# Side-chain substitutions in an antibody Fv against a TrmB-family protein

The target was a protein containing the N-terminal domain of the transcription regulator TrmB.

Target sequence: MSFHPAIGGYLMDITPTQKAILVDLLLHNDDKAGNIARRTGRHRNSVSRSFQDLLDAGFVQEKGGGVYRLTDRGRESAIGLVKPQIDVYEA

Starting antibody Fv: VH: EVQLVQSGAEVKKPGSSVKVSCKASGYTFTDYWISWVRQAPGQGLEWMGEIETLGGLTYYAQKFQGRVTITADESTSTAYMELSSLRSEDTAVYYCARAFGNDIWGLKYWGQGTLVTVSS VL: NFMLTQPHSVSESPGKTVTISCTRSSGSIDRQFVQWYQQRPGSAPTTVIYRDNERPSGVPDRFSGSIDSSSNSASLTISGLKTEDEADYYCQSHDDSVDAEVFGGGTKLTVL

This is the structural model for those sequences.
Amino acid sequence: MSFHPAIGGYLMDITPTQKAILVDLLLHNDDKAGNIARRTGRHRNSVSRSFQDLLDAGFVQEKGGGVYRLTDRGRESAIGLVKPQIDVYEA
Amino acid sequence: EVQLVQSGAEVKKPGSSVKVSCKASGYTFTDYWISWVRQAPGQGLEWMGEIETLGGLTYYAQKFQGRVTITADESTSTAYMELSSLRSEDTAVYYCARAFGNDIWGLKYWGQGTLVTVSS
Amino acid sequence: NFMLTQPHSVSESPGKTVTISCTRSSGSIDRQFVQWYQQRPGSAPTTVIYRDNERPSGVPDRFSGSIDSSSNSASLTISGLKTEDEADYYCQSHDDSVDAEVFGGGTKLTVL
């Protein structure tokens, strides 16, 4: 199960951990990787590696003090990941 | 200055248990994980498990599942590793080590090691 | 589950360069960060490389880490070898399938 984070500057295969990070940042705002790991029930080391991949792909950026935020591109991706669930409820 | 100071060497009989302590100082104990790694004489490093000191979440190597218990006491900034049903092949130096911060992995600070000898 | 395979021993002369390999048996080496530890005889290990290629404060810049995706391996390179570099070296990475840490078997570096 391998992932290549920087194919054309776009994530082709988003892993479950990467999805969890993007959705957590959308719903809970800017935060540290350790807090996201705790909130999502994922191991810190997997979250830390996934953050590096998301940074390299331009979906997140560091704002200082170990805190990360979504870029505009990352926010659009995160909204896309949750939107089908919202459409199901509204239908 | 970050320090991890471990309890002293122990000599144990087969079938008994050992509990090694690891007292941390020089940093906020609950901000970092504590890992336990052992090394049998003349052998390599073997990861046993770890604990997130805030909240007590643990992970164990499959080999030690059911025999190892790792705990942490926030009030004394001390982590513990207990290994039960000891065998002669459990003779080793046992290390505690602190991981880097939240978004970094690695065992940056190591205790001095605790020799546990299991013999009849 | 995967293993990290290192050569059992390497040797090289003072002033020269040595490279120690760490090959991952299944899954990509790129999947998780690789760390390197140095252990001198009678001492606890110390970290010389973390996050594939970063050095902790106090580690000389003659220590470097790298990843080679094509051979599915990590490497520790020590240039300008000194006799004090004689030690055992271990690579380590995280196995996210079982949330466990994996150490390589270790490499004894002899500086002749």

The site on the target was largely helical and polar. Helices supplied Ala33, Gly34, Arg38, Arg44, Asn45, Ser46, Ser48, Arg49 and Gln52, while Gly41 and His43 lay in loop structure.

Antibody residues carry the prefix H: for the heavy chain or L: for the light chain, and unprefixed residues belong to the target. Numbering runs sequentially along each chain and follows no antibody convention. Every structure and every change in binding described here was computed, not measured. Each variant was made from and compared with the parent sequence, meaning the best design up to that point.

## L:F33H

With L:F33H in CDR-L1, the modelled interface deteriorated. L:Phe33 had rested against Ser48, Arg49 and Gln52, whereas the histidine variant could not be placed reliably on the target. A smaller, more polar ring may have covered this helical surface less well.

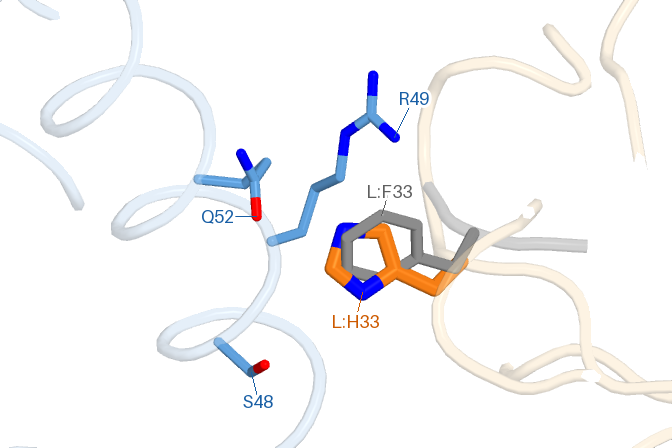
L:F33H, with the old side chain in gray, the new one in orange and target residues Ser48, Arg49 and Gln52 in blue. In every panel, a dashed line is a polar contact in that particular model; the description keeps to bonds found in a majority of the models.

## L:F33Y + L:R51L

The pair L:F33Y + L:R51L made the modelled interface worse. It added a hydroxyl to the CDR-L1 ring and removed the CDR-L2 arginine that had hydrogen-bonded to Ser48 and Gln52. A leucine side chain cannot form such bonds, but the variant's binding geometry was uncertain and neither substitution was tested alone.

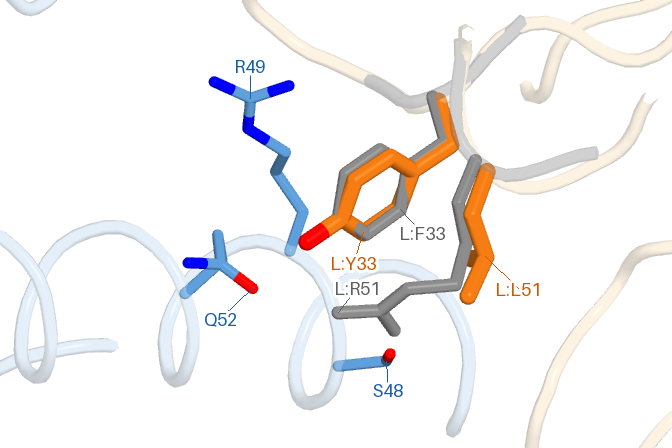
L:F33Y + L:R51L laid onto the parent's pose, beside Ser48, Arg49 and Gln52.

## H:Y59D + L:F33S

When H:Y59D and L:F33S were combined, the modelled interface deteriorated. H:Tyr59 in CDR-H2 had lain against His43, and L:Phe33 against the helix bearing Arg49. No dependable arrangement emerged with small polar groups in their place, and the loss of either aromatic surface could have been responsible.

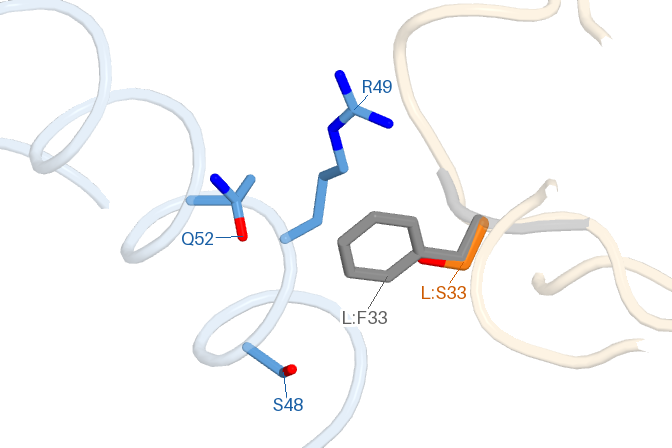
L:F33S superimposed on the parent's pose, with Ser48, Arg49 and Gln52.

## H:D103H + L:F33N

H:D103H + L:F33N gave a poorer modelled interface. H:Asp103 in CDR-H3 had formed a hydrogen bond to Tyr68, and the contacts of the new residues could not be established. The two effects were inseparable, although every variant lacking L:Phe33 had fared worse, consistent with a preference for phenylalanine there.

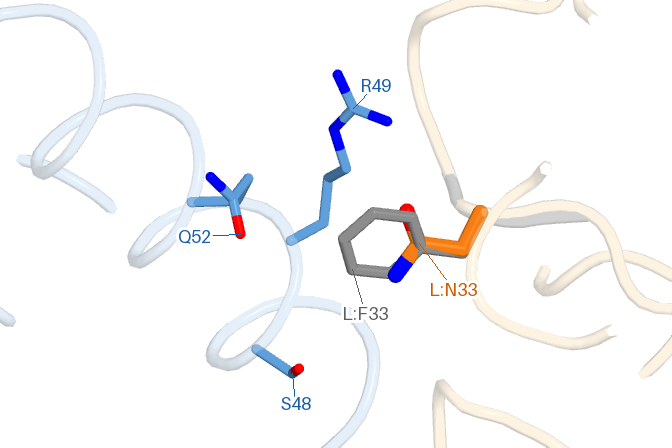
L:F33N overlaid on the parent's pose, near Ser48, Arg49 and Gln52.

## L:R31Y

The modelled interface deteriorated with L:R31Y in CDR-L1. L:Arg31 had only grazed Arg49, and the tyrosine variant had no trustworthy placement, so the contacts offered little explanation. The starting design remained the parent sequence.

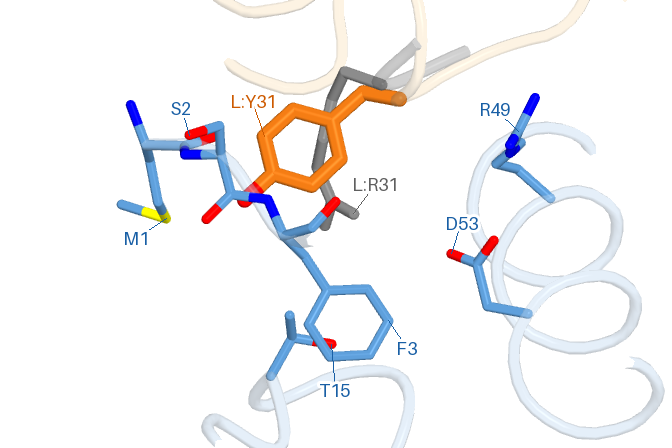
L:R31Y laid onto the parent's pose, among Met1, Ser2, Phe3, Thr15, Arg49 and Asp53.

## H:G55T + L:D30R

With H:G55T + L:D30R, the modelled interface improved greatly, and both substitutions entered the parent sequence. Neither glycine nor threonine at H:55, in CDR-H2, touched the target consistently. L:Arg30 in CDR-L1 kept the backbone hydrogen bond that aspartate had made to Arg49, and elsewhere H:Asp103 came to rest against Ala33.

These modest differences did not account for so large a gain. Threonine restricts a backbone more than glycine does, and reversing a charge alters a loop's electrostatics, so an indirect effect was plausible. Neither substitution could be credited separately.

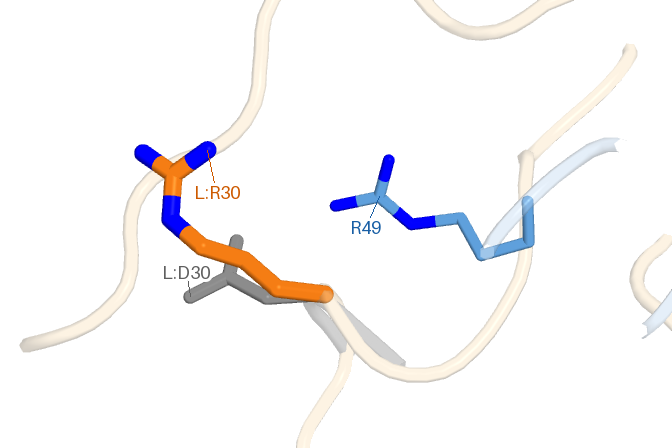
L:D30R beside the target's Arg49.

## L:D96E

L:D96E in CDR-L3 caused a large deterioration of the modelled interface. Aspartate and glutamate both merely brushed Ser46, while the contact between H:Asp103 and Ala33 disappeared. The substitution kept the charge and added only a methylene group, and nothing in its local contacts explained the size of the loss.

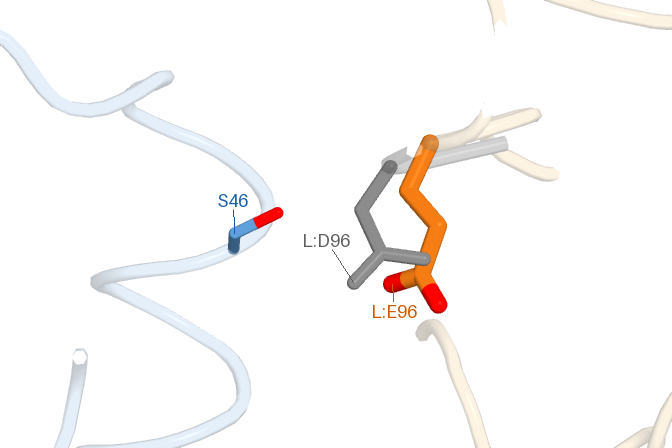
L:D96E beside the target's Ser46.

## H:E52D

H:E52D in CDR-H2 improved the modelled interface and was carried forward. Aspartate preserved the salt bridge that glutamate had made with Arg38, and nearby H:Leu54 now packed against the same arginine. The shorter acid may have drawn Arg38 closer to the loop, where its charged tip could be paired while leucine covered part of the side chain.

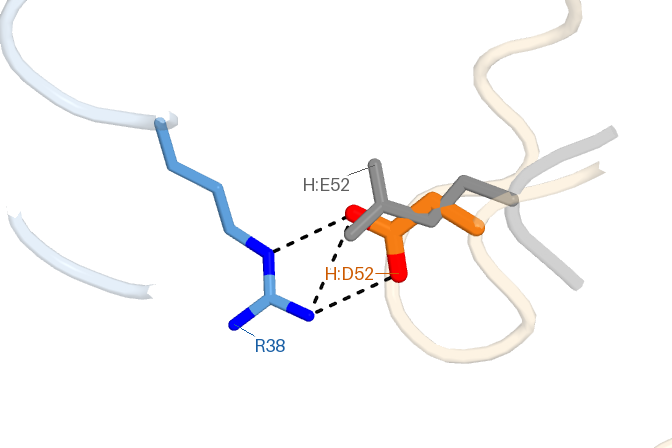
H:E52D with the target's Arg38.

## H:E50W + L:Q32W

The modelled interface deteriorated sharply with H:E50W + L:Q32W. In the parent, H:Glu50 in CDR-H2 had hydrogen-bonded to His43 and formed a salt bridge with Arg44, while L:Gln32 in CDR-L1 had hydrogen-bonded to Ser46. The variant's position on the target was unresolved. Bulky indoles probably suited these polar contacts poorly, though the share of each was unknown.

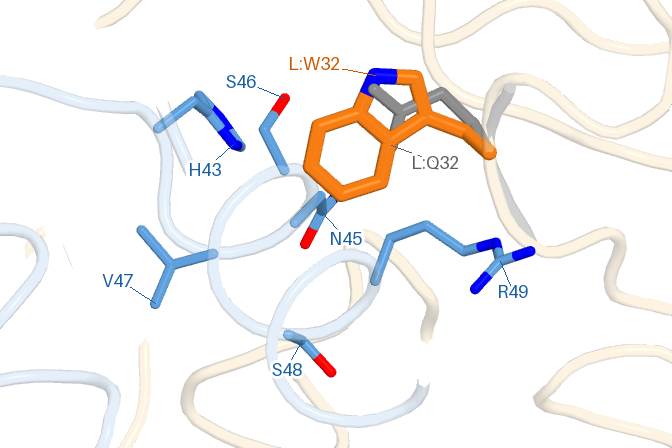
L:Q32W superimposed on the parent's pose, along the target segment from His43 to Arg49.

## L:R31G

Removing a side chain through L:R31G worsened the modelled interface. Glycine, like arginine, made only marginal contact with Arg49. Its neighbour L:Gln32 lost the hydrogen bond to Ser46 and leaned on Arg49, while L:Asp96 bonded to Ser46 and H:Trp105 met Ser48. Glycine may have loosened CDR-L1, at a cost that the new contacts did not repay.

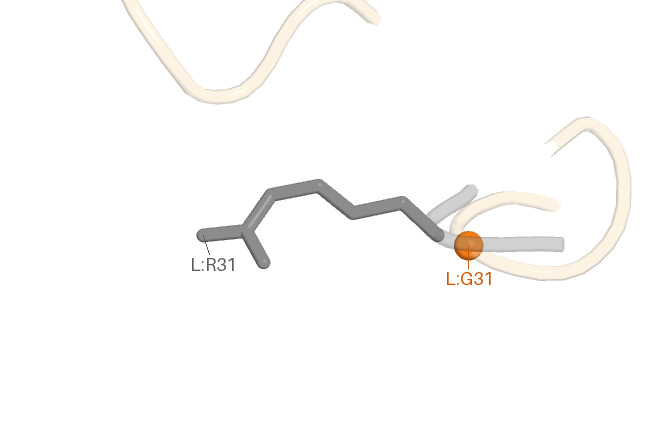
L:R31G, with no target residue near enough to be drawn.

## H:W33F + L:Q32Y

A large deterioration of the modelled interface followed H:W33F + L:Q32Y. Phenylalanine in CDR-H1 still lay against Arg44, as tryptophan had. L:Tyr32 touched Ser46 without the hydrogen bond that glutamine had supplied. Elsewhere, L:Asp96 gained a hydrogen bond to Ser46 and L:Asp52 a salt bridge with Arg49. The penalty could have come from a smaller aromatic face against Arg44, the loss of the glutamine, or both.

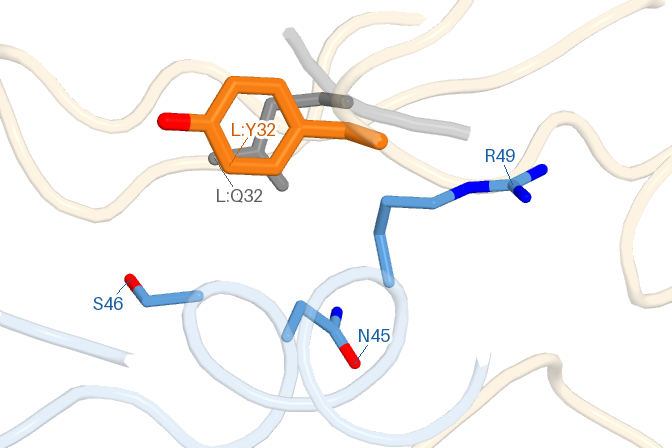
L:Q32Y with Asn45, Ser46 and Arg49.

## L:R31W

With L:R31W, the modelled interface deteriorated. Tryptophan exchanged the arginine's glancing contact with Arg49 for packing against Met1, and H:Trp105 gained contact with Ser48, but L:Gln32 again lost its bond to Ser46. Since tyrosine, glycine and tryptophan all did worse, L:Arg31 may have served indirectly, perhaps by keeping its neighbour oriented.

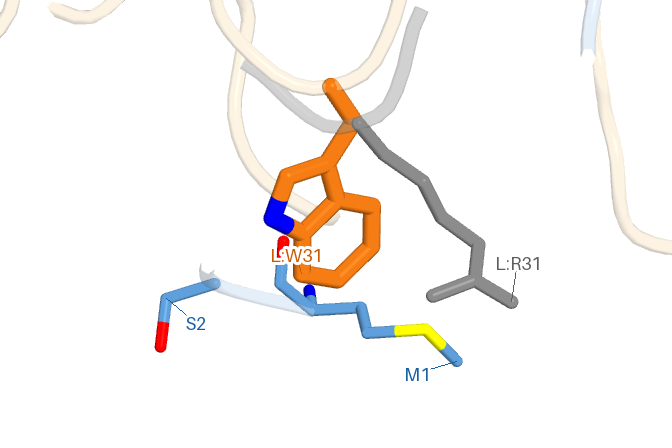
L:R31W near the target's Met1 and Ser2.

## H:W105P

The modelled interface improved with H:W105P in CDR-H3, and proline joined the parent sequence. Tryptophan had pressed against Arg44 and Asn45, whereas proline only skimmed Asn45 and Ser48. Arg49 gained a salt bridge with L:Asp52 in CDR-L2 and lost its backbone hydrogen bond with L:Arg30. Less direct contact thus accompanied better predicted binding, possibly because proline stiffened the loop or relieved crowding.

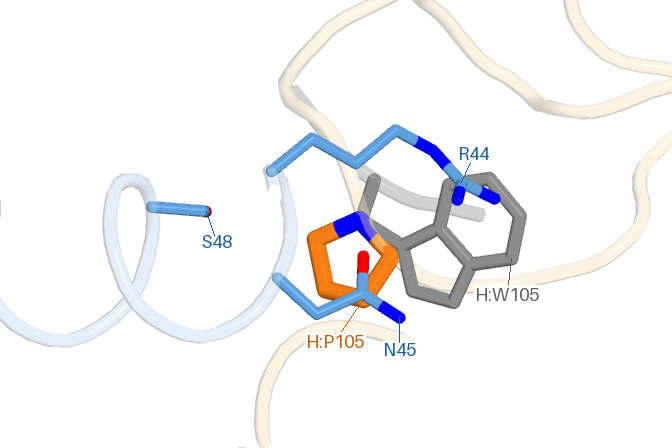
H:W105P with Arg44, Asn45 and Ser48.

## L:D96E in the updated parent sequence

Introduced into a parent that now carried H:E52D and H:W105P, L:D96E left the modelled interface essentially unchanged. Both acids again lay at the fringe of Ser46. The contrast with the earlier large loss suggested that the effect depended on the surrounding sequence, although the contacts did not reveal how.

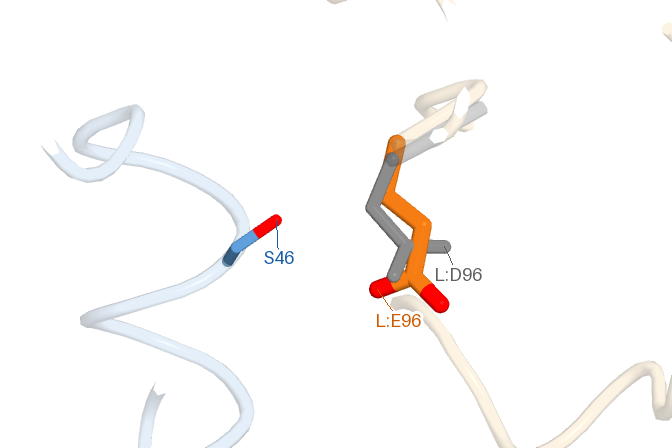
L:D96E next to the target's Ser46.

## H:D52R + H:Y59F

H:D52R + H:Y59F, both in CDR-H2, caused the modelled interface to deteriorate. Arginine at H:52 found no stable partner on the target, and Arg38 lost both its salt bridge and its contact with H:Leu54. Phenylalanine at H:59 preserved the ring contact with His43. The charge reversal beside Arg38 was therefore the likelier cause, though a cost from losing the tyrosine hydroxyl could not be excluded.

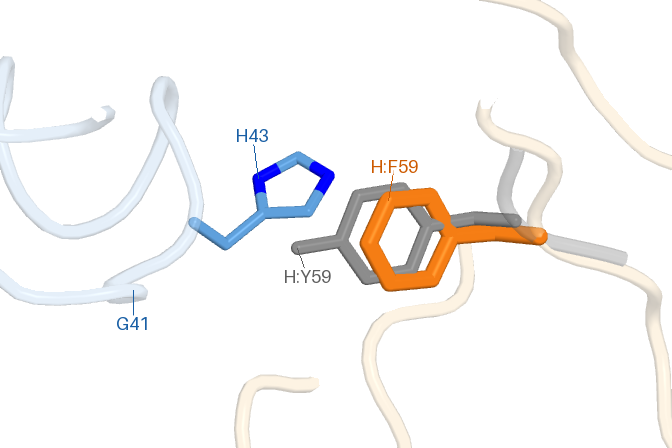
H:Y59F beside Gly41 and His43.

## H:A99S

The modelled interface held about steady with H:A99S in CDR-H3, and the parent sequence kept its alanine. Both residues scarcely reached Arg44, and the added hydroxyl formed no new bond to the target.

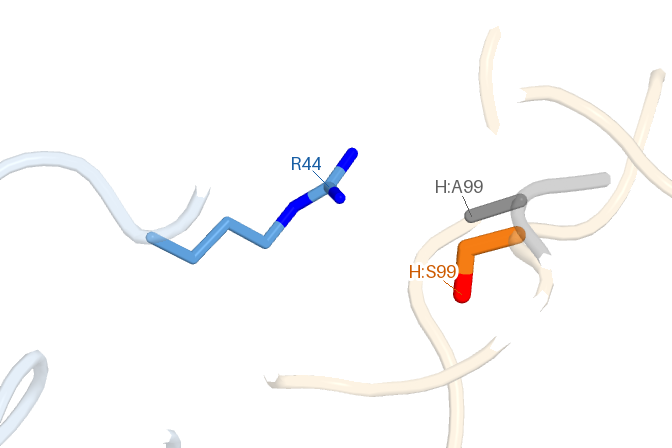
H:A99S near the target's Arg44.

## H:D103K

With H:D103K, the modelled interface deteriorated. Lysine retained the aspartate's contact with Ala33 and its backbone hydrogen bond to Ser48. L:Arg51 gained a bond to Ser48, but H:Leu54 parted from Arg38. That lost packing, or an added positive charge facing an arginine-rich site, may have outweighed what was preserved.

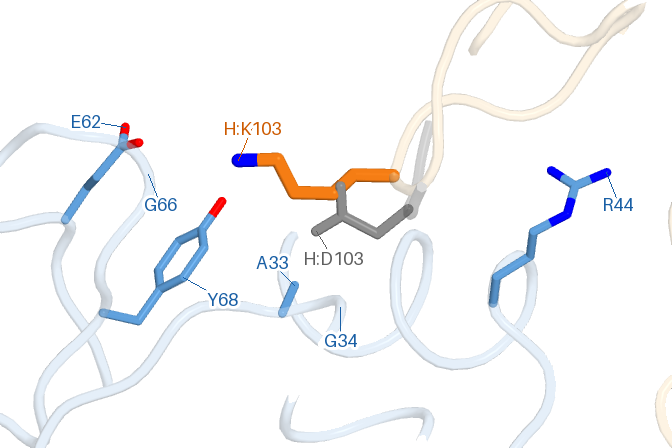
H:D103K among Ala33, Gly34, Arg44, Glu62, Gly66 and Tyr68.

## H:E52D + H:G55T + H:W105P + L:D30R

The best design in the series carried H:E52D + H:G55T + H:W105P + L:D30R. Its interface was modelled with confidence, and its predicted binding was far better than that of the starting Fv.

Final sequence: VH: EVQLVQSGAEVKKPGSSVKVSCKASGYTFTDYWISWVRQAPGQGLEWMGEIDTLTGLTYYAQKFQGRVTITADESTSTAYMELSSLRSEDTAVYYCARAFGNDIPGLKYWGQGTLVTVSS VL: NFMLTQPHSVSESPGKTVTISCTRSSGSIRRQFVQWYQQRPGSAPTTVIYRDNERPSGVPDRFSGSIDSSSNSASLTISGLKTEDEADYYCQSHDDSVDAEVFGGGTKLTVL

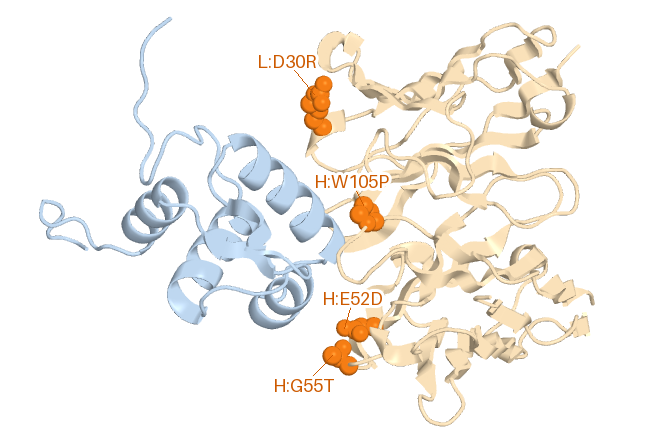
The whole final complex, with the target in pale blue, the binder in pale orange and side chains that differ from the start as orange spheres.

## What the predictions favored

The predictions favored meeting each of the site's arginines with both an acid and a nonpolar surface. Arg38 was served by H:Asp52, which did better than glutamate, and by H:Leu54. Arg44 was met by H:Glu50 and H:Trp33, and Arg49 by L:Asp52 and L:Phe33, whose ring also covered Ser48 and Gln52.

The rest of the site took close packing and hydrogen bonds. H:Tyr59, L:His94 and L:Asp99 surrounded His43, which bonded to H:Glu50. L:Glu101 bonded to Asn45 and L:Gln32 to Ser46, while H:Asp103 engaged Ala33 and Ser48. Away from the closest contacts, the models preferred proline to tryptophan at H:105, arginine at L:31, and the combination of H:Thr55 with L:Arg30.

The predictions disfavored a positive charge at H:103 and the replacement of L:Phe33 by more polar residues. On the less direct evidence of paired substitutions, they also argued against arginine at H:52, large aromatics at H:50 or L:32, and a smaller ring at H:33. At L:96 aspartate was the safer choice, because glutamate was at best neutral.